# Side-chain swaps in a minibinder against a putative redox protein

The target was a putative redox protein from Flavobacteriaceae.

Target sequence: MEKVTAKIGAENYKTVVTSPTSEFITDMPIDEGGQNLGPKPKELLAAALAGCVAMTVKMYANRSKWLLDDVFVDVEIDTETTPGTTIFIKKVSFTGNLTDEQEKRLHVIAQKCPINKILQSPIIVK

Starting binder: GRQDSGESPEFWFVHGLAVADEMIFASGKASDELFEEAYDAVDRLLDNNHYDSEDAFIADVEAWLEAHL

Predicted complex (target, then binder):
Amino acid sequence: MEKVTAKIGAENYKTVVTSPTSEFITDMPIDEGGQNLGPKPKELLAAALAGCVAMTVKMYANRSKWLLDDVFVDVEIDTETTPGTTIFIKKVSFTGNLTDEQEKRLHVIAQKCPINKILQSPIIVK
Amino acid sequence: GRQDSGESPEFWFVHGLAVADEMIFASGKASDELFEEAYDAVDRLLDNNHYDSEDAFIADVEAWLEAHL
Repeated sequence: MEKVTAKIGAENYKTVVTSPTSEFITDMPIDEGGQNLGPKPKELLAAALAGCVAMTVKMYANRSKWLLDDVFVDVEIDTETTPGTTIFIKKVSFTGNLTDEQEKRLHVIAQKCPINKILQSPIIVK
Repeated sequence: GRQDSGESPEFWFVHGLAVADEMIFASGKASDELFEEAYDAVDRLLDNNHYDSEDAFIADVEAWLEAHL
């Protein structure tokens, strides 16, 4: 079970988030009443998917002994196009000495990360 | 929770996908449908079973592929 703790004090909206191994700040932009000291909460949601995709692709390439150098992942969250539906839009690209078939396989693997599986499952927030 | 020692079932799925791909490519029967069926099988194996080791999980992945190739 993964656990993080968030603490916000007197400063709007500087929020310190602590995991077992790390600490970071989430905040709001200045034009939304914050201090722009870190990503917004929705950007952290996008970052979780982007990071998971990048790590999953890299792990696969390492296991397969393929010559992958970099993985670039962009994630956008669209809550407006289809009311009541949230759309995560991923764009993934690779660098390295990869064949066309290897690159095609990495694009397929990019869809198989644990965060992607969670987002496609029934979700209960208690 | 789960102990996160790098041996978690979530971490094992990457190995399972790599094994499935290697076996499908070696078979000469590669198709988008077969890859998708194999990946679904890897997910079901992890979701529906308790494995004492990564090797036990990978053996089941290999057995599934052998039966379906």

Nothing here was measured: every structure and every outcome was a computed prediction.

## 1. Phenylalanine 13 to valine

The first mutant shortened the binder's Phe13, which lay in helix 1 against the target's Thr56, Lys112, Cys113 and Pro114. I'd call this swap neutral for predicted binding, and the starting design remained the baseline.

Valine only grazed the target's Lys112. However, binder Val14 gained contact with target Thr56, and binder Asp43 formed a salt bridge with target Lys112, which may have offset the missing ring.

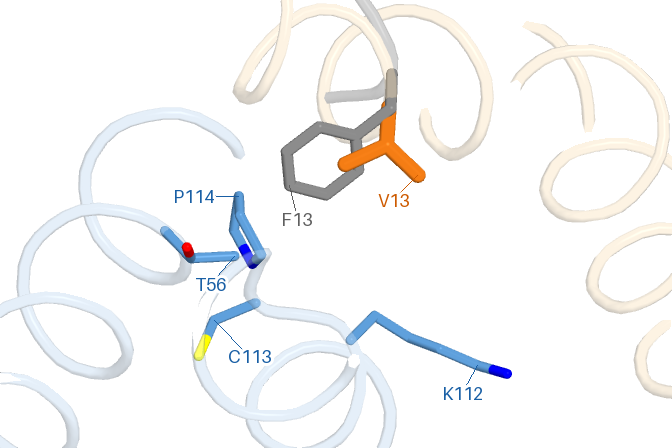
Phenylalanine 13 to valine, with the old side chain gray, the new one orange, and target Thr56, Lys112, Cys113 and Pro114 blue. Each close-up shows one of several predicted models, with close polar atoms joined by dashes; the text follows the consensus of the predictions, so the two can differ.

## 2. Histidine 15 to alanine

The binder's His15, in helix 1, rested against target Arg63 and hydrogen-bonded to it. The alanine mutant was predicted to bind about as strongly as the baseline and was set aside.

Alanine still touched the arginine, without the hydrogen bond. Binder Phe13 lost target Thr56 and Pro114, while new salt bridges from binder Glu36 and Asp43 to target Lys112 and Lys117, respectively, perhaps compensated.

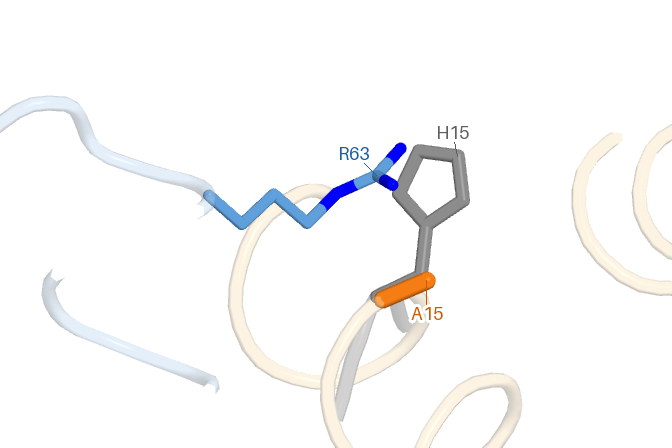
Histidine 15 to alanine, beside target Arg63.

## 3. Leucine 17 to tyrosine

The binder's Leu17 packed from helix 1 against target Ile109 and Lys112. Once tyrosine was in the sequence, predicted affinity was higher, and this mutant became the baseline.

Tyrosine kept both partners and also reached target Tyr60, although binder Tyr39 lost its contact with target Lys112. A broad ring with a polar tip plausibly suited this mix of hydrophobic and charged neighbors better than leucine did.

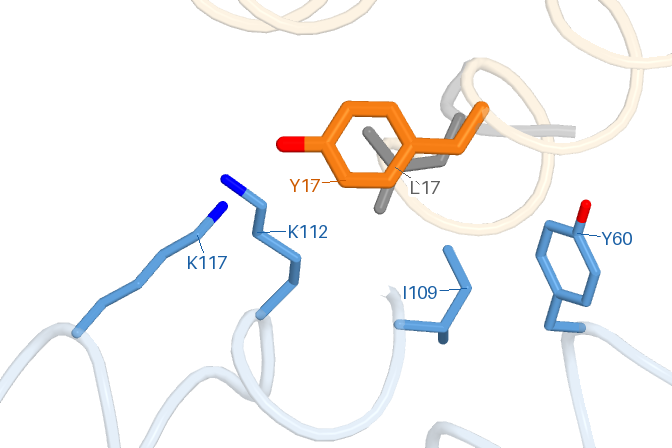
Leucine 17 to tyrosine, among target Tyr60, Ile109, Lys112 and Lys117.

## 4. Phenylalanine 13 to methionine

In the new baseline, binder Phe13 touched target Thr56, Lys112 and Pro114. I'd call methionine here a draw for modelled binding, so phenylalanine stayed.

The flexible chain settled on target Cys113 and Pro114. The binder's Phe11, Val14 and Ala18 gained contacts with target Cys52, Thr56 and Arg63, respectively. As with valine, neighbors seemed able to make up for a change at this position.

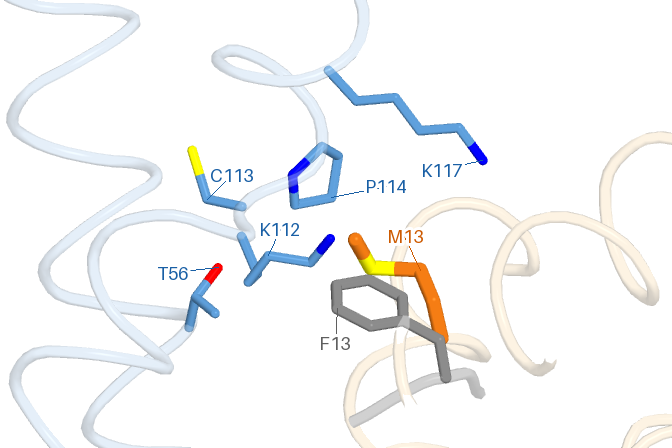
Phenylalanine 13 to methionine, with target Thr56, Lys112, Cys113, Pro114 and Lys117.

## 5. Histidine 15 to glutamine

This swap returned to binder His15, with its packing and hydrogen bond to target Arg63. In the prediction, the mutant bound about as well as the baseline, and it was not kept.

Glutamine reproduced both interactions, as its amide can accept a hydrogen bond. Small packing changes occurred elsewhere. Since alanine had also been tolerated, the bond was probably dispensable.

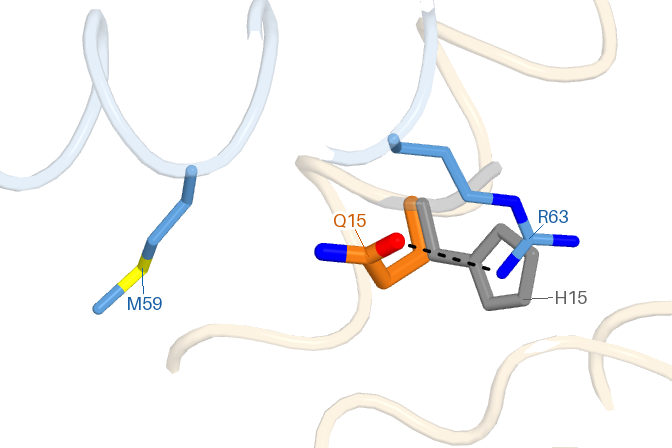
Histidine 15 to glutamine, near target Met59 and Arg63.

## 6. Phenylalanine 25 to histidine

Near the end of helix 1, binder Phe25 leaned on target Glu101 and Arg105. With histidine in place, computed affinity was essentially unchanged, and the baseline stood.

Histidine merely brushed target Glu101, and binder Asp21 stopped packing against target Tyr60. That these losses cost so little suggested that the phenyl ring was a minor contributor.

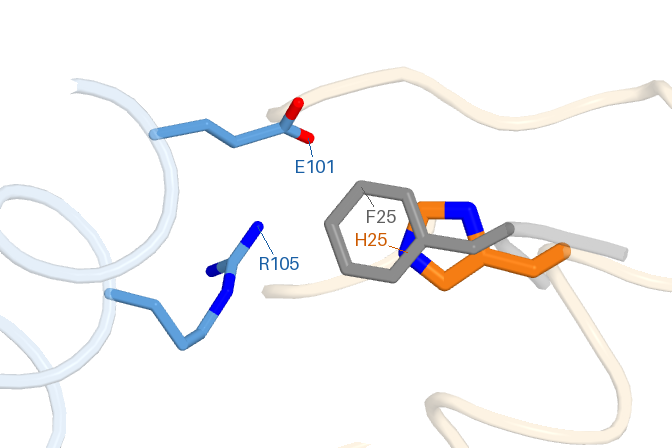
Phenylalanine 25 to histidine, beside target Glu101 and Arg105.

## 7. Tyrosine 39 to histidine

In helix 2, binder Tyr39 hydrogen-bonded to target Arg105 and packed against target Val108 and Ile109. I'd call histidine a big winner for predicted binding, and it joined Tyr17 in the baseline.

Histidine gave up those contacts and hydrogen-bonded to target Lys112. Salt bridges also appeared from binder Asp32 to target Arg105 and from binder Glu36 to target Lys112. The smaller ring may have let the acidic face of helix 2 engage this basic stretch of the target, so much of the benefit could have been indirect.

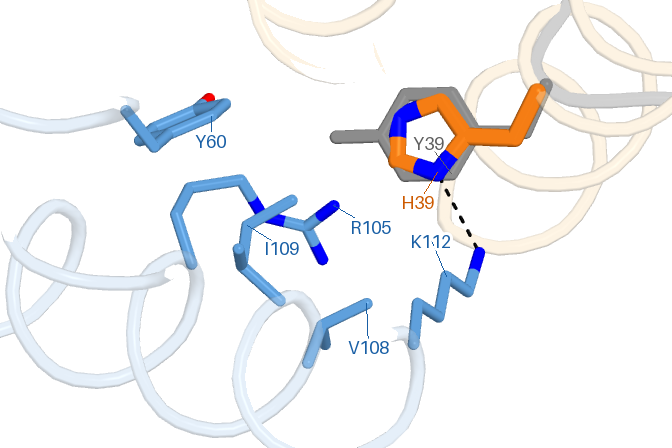
Tyrosine 39 to histidine, with target Tyr60, Arg105, Val108, Ile109 and Lys112.

## 8. Glutamate 22 to glutamine

The binder's Glu22, in helix 1, had no lasting contact with the target. The glutamine mutant was expected to bind about as tightly as the baseline and was dropped.

Glutamine just skimmed target Ser64 and Trp66. The position was probably too peripheral for its charge to matter.

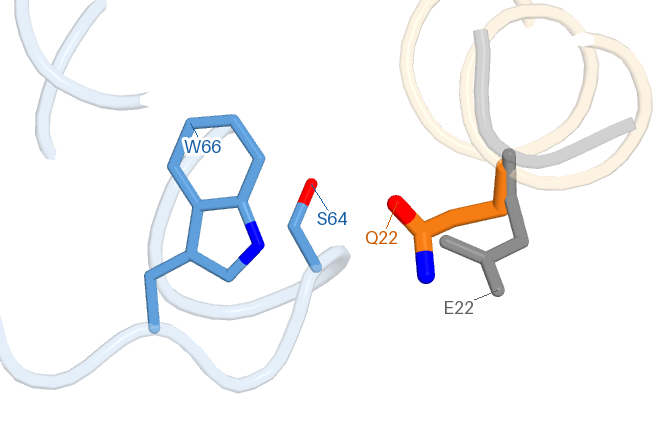
Glutamate 22 to glutamine, near target Ser64 and Trp66.

## 9. Glutamate 10 to lysine

Early in helix 1, binder Glu10 sat close to another negative charge, the target's Glu2. Once lysine replaced it, predicted affinity stayed about the same, so glutamate remained.

Lysine removed the like-charge pairing but found no stable partner, and binder Phe11 lost touch with target Pro114. The repulsion may have been weak, as it often is between charges exposed to water.

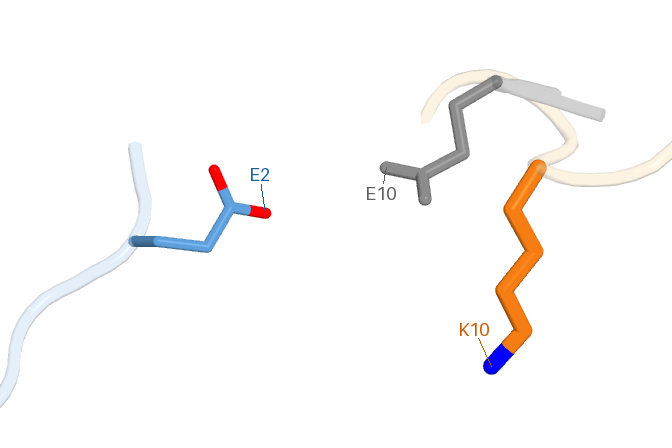
Glutamate 10 to lysine, near target Glu2.

## 10. Glutamate 7 to phenylalanine

In the loop before helix 1, binder Glu7 made only glancing contact with target Met59. I'd call phenylalanine neutral for computed binding, and it was not carried forward.

The ring packed against target Met59 and Arg63. Added contact brought no clear gain, perhaps because fitting a bulky group onto this loop carried a cost of its own.

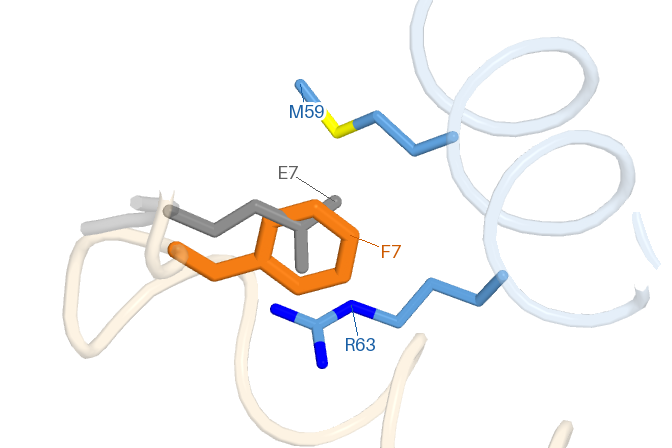
Glutamate 7 to phenylalanine, beside target Met59 and Arg63.

## 11. Glutamate 7 to valine

Here valine replaced the same binder Glu7, at the fringe of target Met59. This mutant was predicted to bind more strongly than the baseline and took its place.

Valine packed against the methionine, with no other contact changes. Its compact, branched side chain may have supplied hydrophobic contact without the cost of a large ring, but contacts alone did not explain its advantage over phenylalanine.

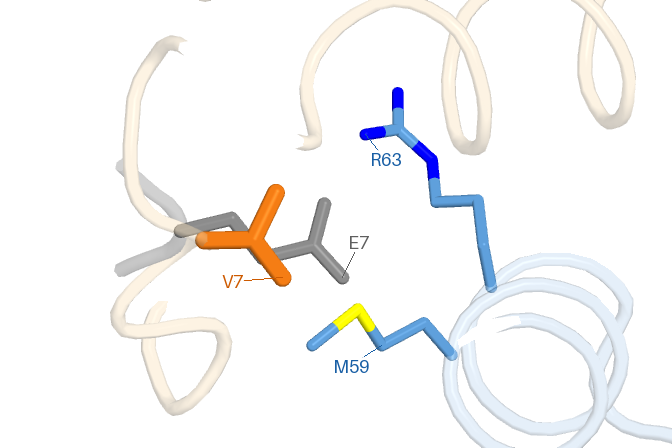
Glutamate 7 to valine, beside target Met59 and Arg63.

## 12. Isoleucine 58 to tryptophan

The binder's Ile58, in helix 3, scarcely reached target Arg63. Once tryptophan was in the sequence, predicted affinity was lower, and the swap was discarded.

Tryptophan made no consistent target contact. Target Arg63 lost its hydrogen bond with binder His15 and its salt bridge with binder Glu54, and binder Val7 came off target Met59. The bulky indole probably disturbed how the binder presented these other residues.

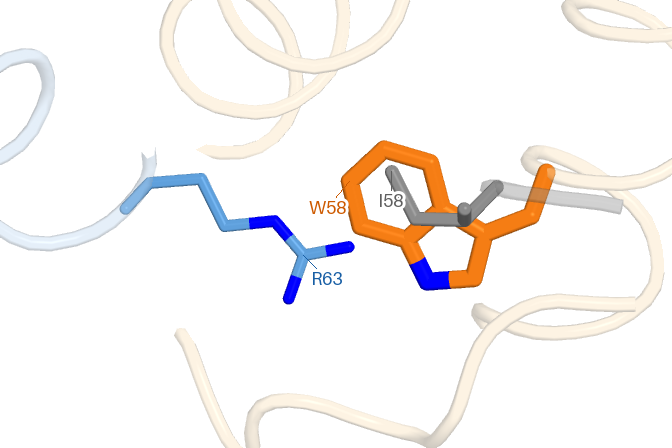
Isoleucine 58 to tryptophan, near target Arg63.

## 13. Tyrosine 17 to leucine

By now, binder Tyr17 hydrogen-bonded to target Lys117 as well as packing against target Tyr60, Ile109 and Lys112. I'd call the return to leucine a loser for predicted binding, so tyrosine stayed.

Leucine kept the same packing partners but could not make the hydrogen bond, and binder Phe13 also lost target Lys117. New contacts from binder His39 to target Lys112 and binder Asp47 to target Lys117 did not make up the difference. Tyrosine's advantage therefore seemed to lie in its hydroxyl or ring shape, beyond simply reaching target Tyr60.

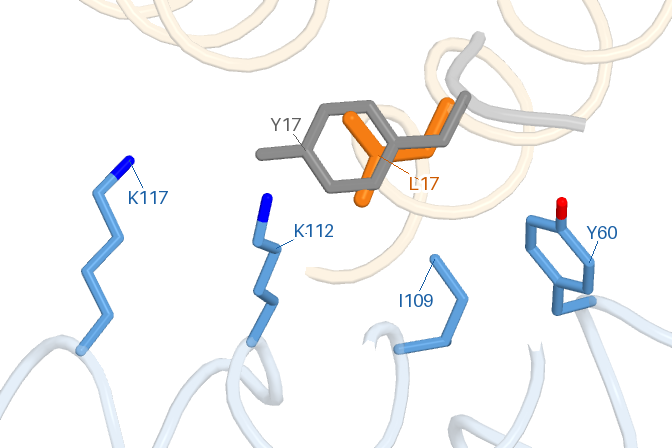
Tyrosine 17 to leucine, among target Tyr60, Ile109, Lys112 and Lys117.

## 14. Valine 14 to asparagine

In helix 1, binder Val14 nestled against target Thr56, Met59 and Tyr60. The asparagine mutant was modelled as binding less strongly than the baseline and was not kept.

Asparagine hydrogen-bonded to the backbone of target Thr56 and still touched target Tyr60, but lost valine's other packing. Binder Asp21 also stopped packing against that tyrosine. A hydrogen bond was apparently poor payment for moving a polar amide out of water into a largely nonpolar patch.

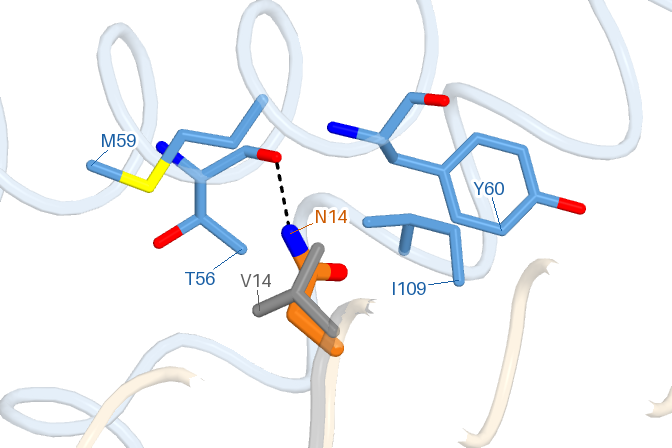
Valine 14 to asparagine, with target Thr56, Met59, Tyr60 and Ile109.

## 15. Phenylalanine 35 to glutamate

In helix 2, binder Phe35 lay against target Arg105. With glutamate in the sequence, computed affinity fell, and the baseline kept phenylalanine.

Glutamate formed a salt bridge with the arginine, but binder Asp32 lost its own with target Lys104. Packing also disappeared between binder Asp21 and target Tyr60, and between binder Phe25 and target Glu101. Aromatic rings pair well with arginine, and this one may also have held its neighbors in position.

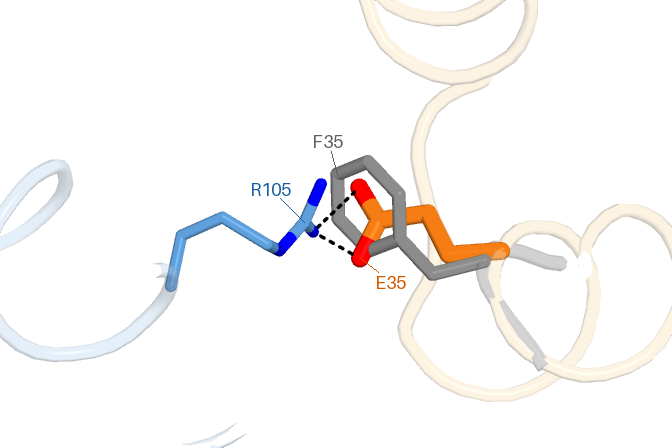
Phenylalanine 35 to glutamate, beside target Arg105.

## 16. Phenylalanine 11 to tryptophan

The binder's Phe11, in helix 1, contacted target Met59 and Pro114. I'd call tryptophan neutral for predicted binding, and the baseline was left as it was.

The larger ring kept both contacts and added target Thr56, while binder Phe13 lost target Lys112. The gain and loss may have cancelled.

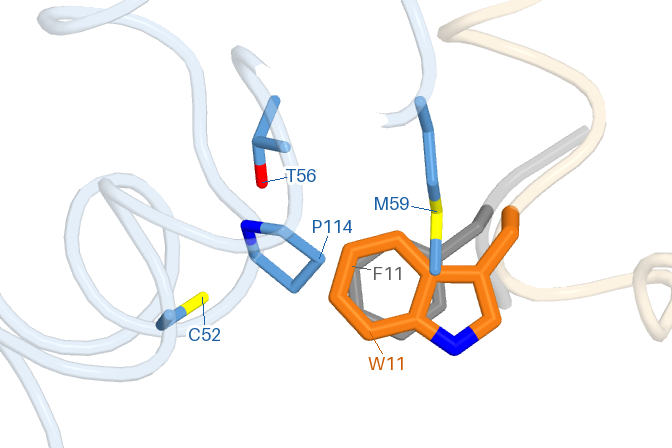
Phenylalanine 11 to tryptophan, with target Cys52, Thr56, Met59 and Pro114.

## The best design and what the target favored

The best design combined leucine 17 to tyrosine, tyrosine 39 to histidine and glutamate 7 to valine. Its predicted binding was far better than that of the start, and its interface was modelled with confidence.

Final binder: GRQDSGVSPEFWFVHGYAVADEMIFASGKASDELFEEAHDAVDRLLDNNHYDSEDAFIADVEAWLEAHL

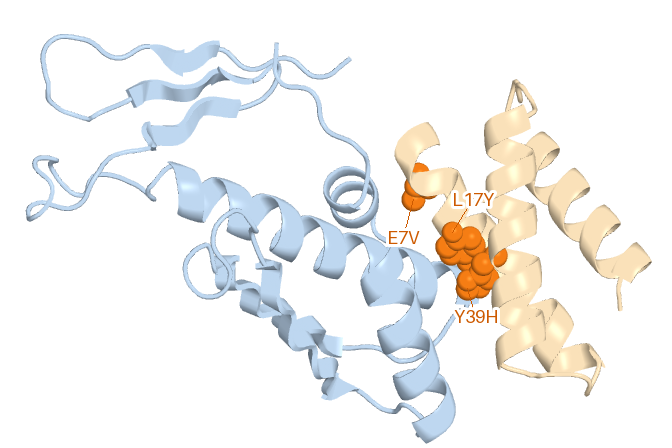
The whole final complex, with the target pale blue, the binder pale orange, and the side chains that differ from the start as orange spheres.

The predictions favored a hydrophobic face on binder helix 1 against the target's Thr56, Met59, Tyr60 and Ile109. On the binder, that meant nonpolar valine at 14 and tyrosine at 17, whose hydroxyl could reach target Lys117, with a compact hydrophobic residue at loop position 7.

On binder helix 2, they favored histidine over tyrosine at 39 and an aromatic ring at 35. Around these, the binder's acidic Asp32, Glu36 and Asp43 paired with the target's basic Lys104, Arg105, Lys112 and Lys117, although those acids were never swapped themselves.

Binder positions 10, 11, 13, 15, 22 and 25 tolerated the swaps tried without clear benefit. The predictions argued against a polar amide at 14, leucine at 17, an acid at 35 and a bulky ring at 58. A new hydrogen bond or salt bridge was no guarantee of better predicted binding, especially when packing around it was lost.